The target is a DUF5659 domain-containing protein from Clostridium, possibly a single domain of it.

Target sequence: MERSNEIFENFSKKLYGFLVMKGIRYDRKYKHNQTGKWCWVYTMTDELSAALKEWQSNNPSVDKKNQL

Starting nanobody, numbered sequentially along the chain: QVQLVESGGGSVQAGGSLRLSCVASGDTSDIATLGWFRQAPGKEREGVAALFRFEGTTYYADSVKGRFTVSLDNAKNTVYLQMNSLKPEDTALYYCAATVYRTRRPLDPSNYLYWGQGTQVTVSA

All structures and outcomes here come from computation, and none reflects a measured affinity.

Q: Binder Arg102, in CDR3, forms a salt bridge and a backbone hydrogen bond with target Glu9, packs against Glu9 and Phe11, and hydrogen-bonds to Tyr30. How does Arg102Gly fare?

A: It ranks worse, and no reliable complex emerges. Glycine has no side chain to supply those contacts, and its flexibility may also loosen the backbone pairing.

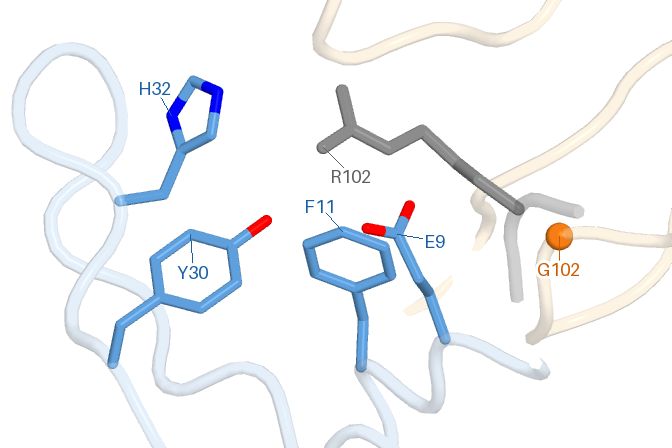
Arg102Gly near target Glu9, Phe11 and Tyr30, with the old side chain in gray, the new in orange and target residues in blue. Throughout, dashed lines are the polar contacts of just the one model drawn; the discussion ignores those that don't recur across predictions.

Q: In CDR2, binder Phe54 lies against target Phe11, His32, Thr35 and Lys37. What follows from Phe54Ser?

A: The substitution is predicted to be deleterious, leaving the binding mode uncertain. Serine is probably too small and polar to cover the surface that the ring does.

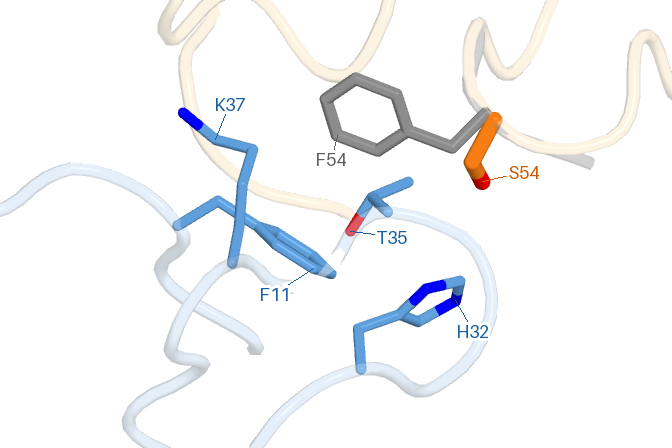
Phe54Ser beside target Phe11, His32, Thr35 and Lys37.

Q: Binder Asp30, in CDR1, packs against target Ser12 and forms a salt bridge with Lys37. What does Asp30Gln do?

A: This variant ranks worse and cannot be placed confidently on the target. Glutamine is polar but uncharged, so loss of the salt bridge is a likely cause.

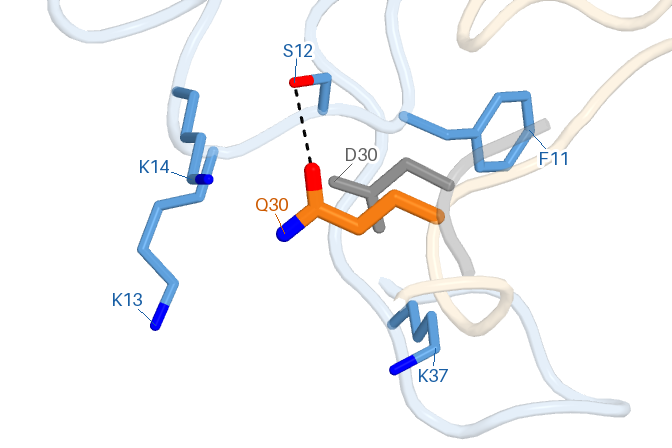
Asp30Gln with target Ser12, Lys14 and Lys37.

Q: Binder Asn111, in CDR3, only grazes target Glu6. How does Asn111Gln compare?

A: It ranks worse, with no dependable pose. The side chain gains just one methylene group, and the faint original contact does not explain the result.

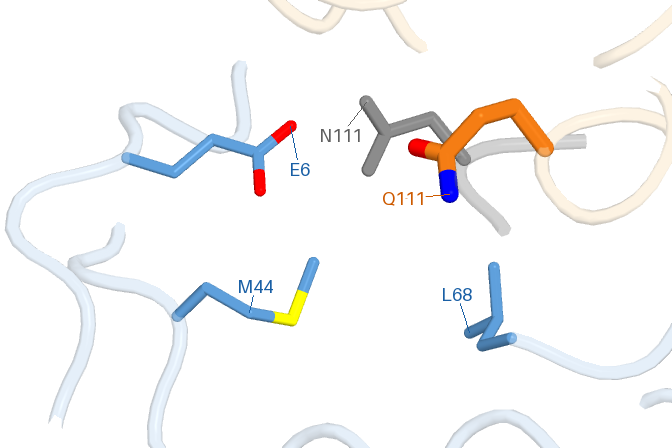
Asn111Gln near target Glu6, Met44 and Leu68.

Q: Asn111Lys puts a positive charge at the same binder position, at the fringe of target Glu6. What is the outcome?

A: It is predicted to be deleterious, and the nanobody's placement is unclear. A nearby acid does not guarantee a useful salt bridge; long polar side chains may simply suit this site poorly.

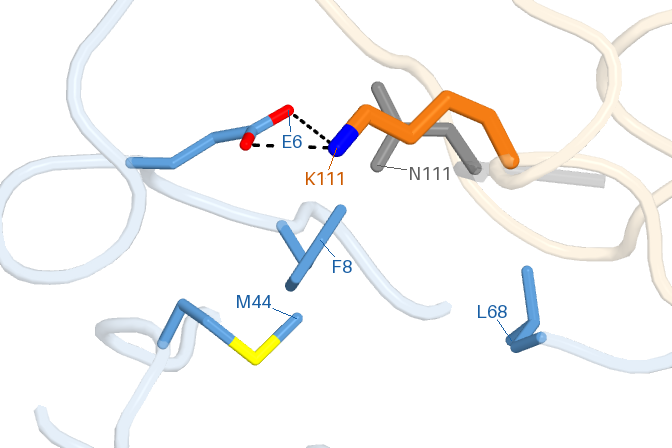
Asn111Lys near target Glu6, Phe8 and Met44.

Q: Asp30Leu places a hydrophobic side chain where the binder meets target Ser12 and Lys37. How does it rank?

A: Far worse, and without a trustworthy pose. Glutamine could at least offer hydrogen bonds to the lysine, whereas leucine offers neither those nor a charge, which may account for the larger drop.

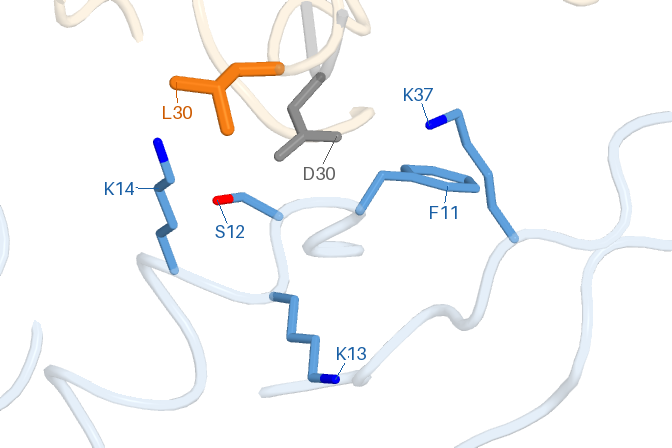
Asp30Leu, laid onto the earlier design's pose, with target Ser12 and Lys37.

Q: Binder Tyr101, in CDR3, rests against target Phe8, Asn10 and Leu52. What is the effect of Tyr101Trp?

A: The variant ranks far better and becomes the parent sequence. Tryptophan keeps target Phe8 and Leu52 and trades Asn10 for Leu15 and Gln56, while binder Ser110 gains a hydrogen bond to Gln56 involving the backbone. The larger ring probably fills this mostly hydrophobic patch between strand and helices more completely.

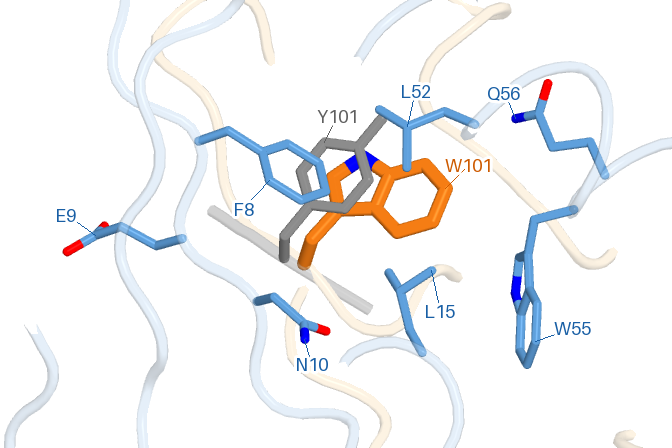
Tyr101Trp among target Phe8, Asn10, Leu15, Leu52 and Gln56.

Q: Binder Ser110, in CDR3, now makes that hydrogen bond to target Gln56. What happens with Ser110Thr?

A: The substitution is predicted to be neutral, and serine stays. Threonine loses the bond and only brushes target Asn66, suggesting that this bond contributes little by itself.

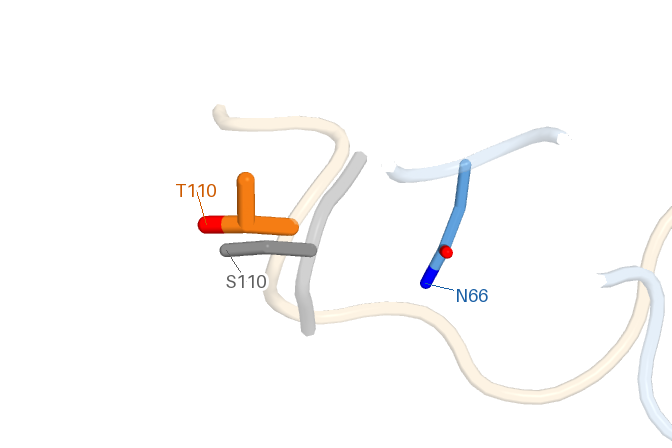
Ser110Thr near target Asn66.

Q: With Trp101 in place, binder Asp30 still contacts target Ser12 and Lys37. How does Asp30Leu fare here?

A: It ranks far worse than the parent sequence, again with no well-defined complex. The improved CDR3 apparently cannot make up for the missing charge pair.

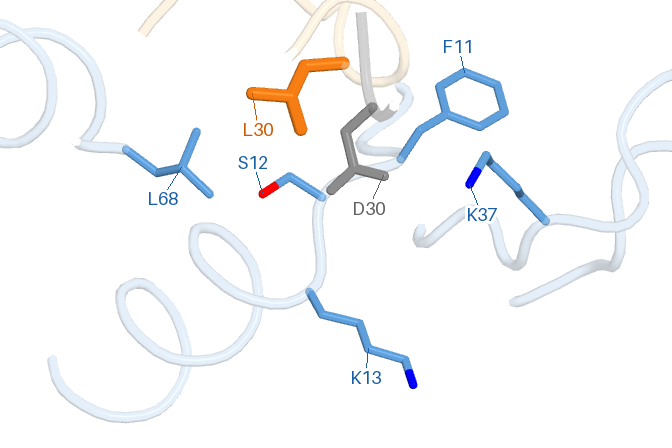
Asp30Leu beside target Ser12, Lys13 and Lys37.

Q: Binder Asn111 now lightly touches target Gln56. What comes of Asn111Leu?

A: It is predicted to be beneficial and joins Trp101 in the parent sequence. Leucine makes only glancing contact with target Met44 and Gln56. A nonpolar group may suit the methionine's surroundings better than glutamine or lysine, but those were tested before Trp101, and such light contacts leave the reason uncertain.

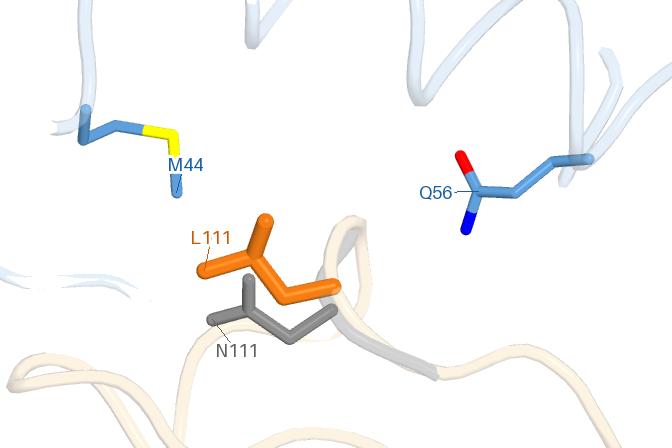
Asn111Leu near target Met44 and Gln56.

Q: Binder Arg102 retains its contacts with target Glu9, Phe11 and Tyr30. What does Arg102Tyr do?

A: The variant ranks worse, so arginine stays. Tyrosine preserves the backbone bond to target Glu9 and the packing against Glu9 and Phe11, and binder Phe54 gains contact with target Lys37. The salt bridge and the hydrogen bond to target Tyr30 disappear, which may be the cost in this sequence.

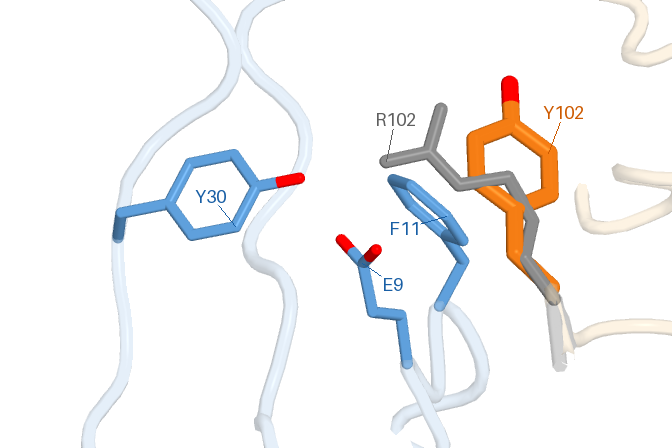
Arg102Tyr with target Glu9, Phe11 and Tyr30.

Q: In the parent sequence carrying Trp101 and Leu111, binder Asp30 makes just the salt bridge to target Lys37. What is predicted for Asp30Leu?

A: A strongly deleterious effect. Leucine finds no stable contact with the target, supporting the inference that this position's value lies in its charge.

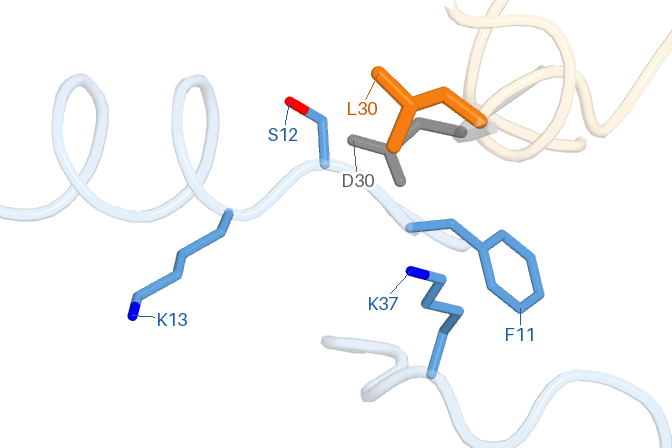
Asp30Leu with target Phe11, Ser12 and Lys37.

Q: Binder Val100, in CDR3, pairs its backbone with that of target Phe11 and packs against Ser12. How does Val100Thr compare?

A: It ranks better and is carried into the parent sequence. The contacts are unchanged, so they do not explain the gain. Threonine keeps valine's branched, strand-friendly shape, and its hydroxyl may be more comfortable beside a polar serine.

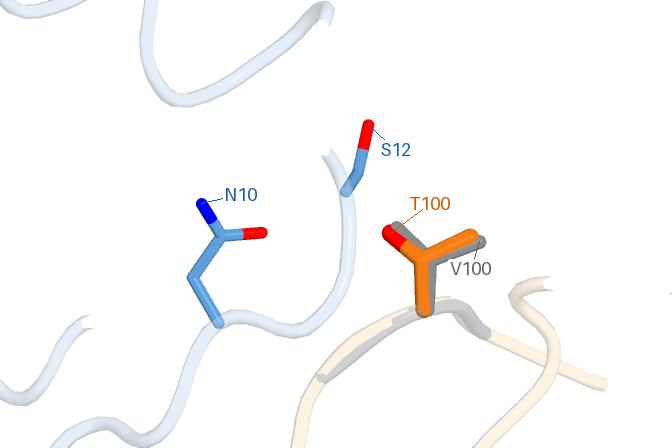
Val100Thr beside target Asn10 and Ser12.

Q: Binder Trp101 sits against target Phe8, Leu15 and Leu52. What follows from Trp101Gln?

A: This variant ranks far worse, and its position on the target becomes unreliable. The order of tryptophan, then tyrosine, with glutamine faring badly, suggests that the patch needs a broad hydrophobic surface.

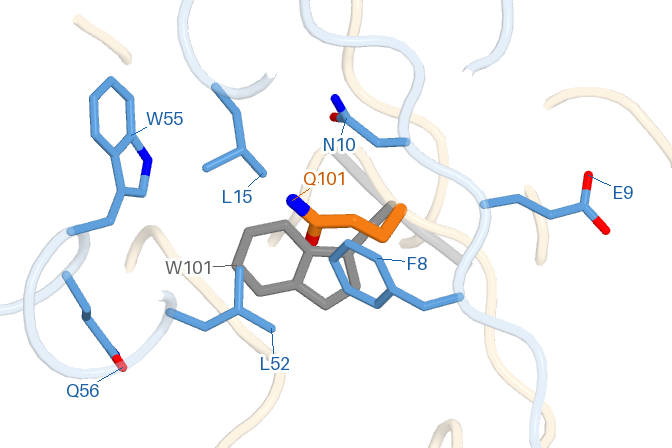
Trp101Gln among target Phe8, Leu15, Leu52 and Trp55.

Q: Binder Leu113, in CDR3, packs against Trp55 and Gln56 on a target helix. What is the effect of Leu113Val?

A: It is predicted to be strongly deleterious. Valine loses target Trp55 and merely skims Gln56, Asn59, Val62 and Asp63. Although still hydrophobic, it is shorter and branches nearer the backbone, so it probably cannot reach the tryptophan.

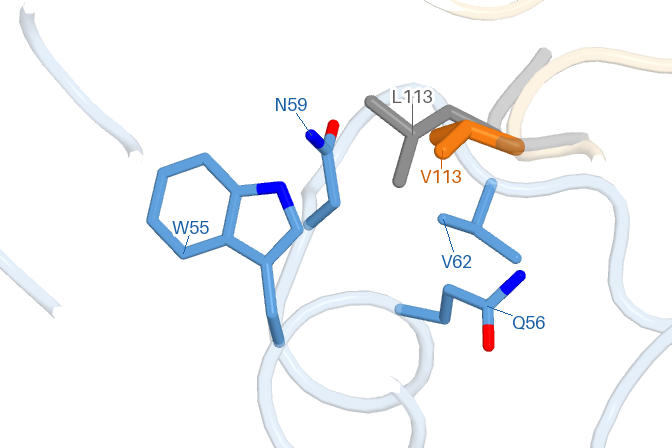
Leu113Val near target Trp55, Gln56, Asn59 and Val62.

Q: With Thr100 present, binder Arg102 still engages target Glu9, Phe11 and Tyr30. How does Arg102Tyr fare in this setting?

A: It ranks about the same, and the parent sequence is kept. Tyrosine again holds the backbone bond and packing while losing the salt bridge and the bond to target Tyr30. This time binder Arg104 gains packing against target Glu6, which may compensate. The value of the charge at 102 seems to depend on the surrounding sequence.

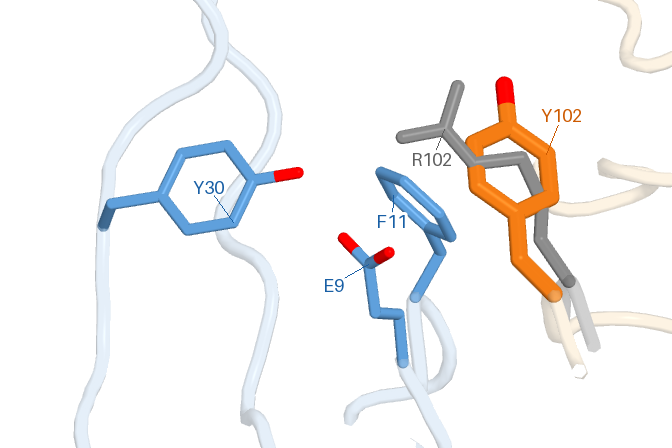
Arg102Tyr alongside target Glu9, Phe11 and Tyr30.

The best design overall carries Val100Thr, Tyr101Trp and Asn111Leu. It ranks far better than the starting nanobody, and its interface is predicted with confidence.

Final sequence: QVQLVESGGGSVQAGGSLRLSCVASGDTSDIATLGWFRQAPGKEREGVAALFRFEGTTYYADSVKGRFTVSLDNAKNTVYLQMNSLKPEDTALYYCAATTWRTRRPLDPSLYLYWGQGTQVTVSA

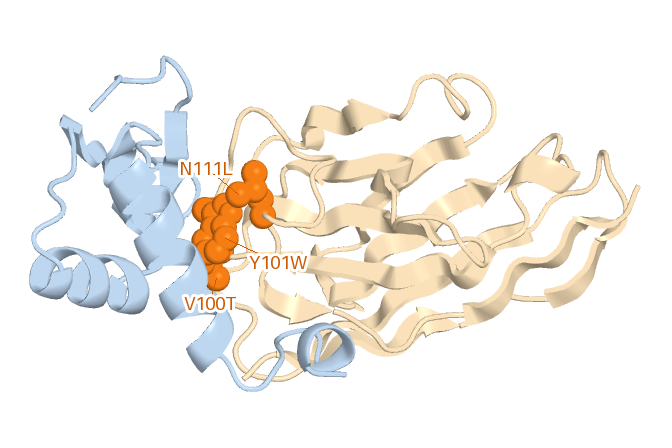
The final complex, with the target in pale blue, the binder in pale orange and side chains that differ from the start as orange spheres.

The predictions favor a CDR3 that pairs its backbone with target Glu9 and Phe11 through binder positions 102 and 100, with a large aromatic between them, preferably Trp101, covering target Phe8, Leu15 and Leu52. Threonine is preferred to valine at 100. Arginine is the most consistent choice at 102, though tyrosine can match it in one setting.

Around this core, they favor binder Asp30 opposite target Lys37, the ring of binder Phe54 against target Phe11 and His32, and binder Leu113 reaching target Trp55. At the periphery, leucine does best at binder position 111, and 110 accepts serine or threonine. They disfavor removing the charge at 30, small or polar replacements for the rings at 54 and 101, glycine at 102, glutamine or lysine at 111, and shortening the side chain at 113.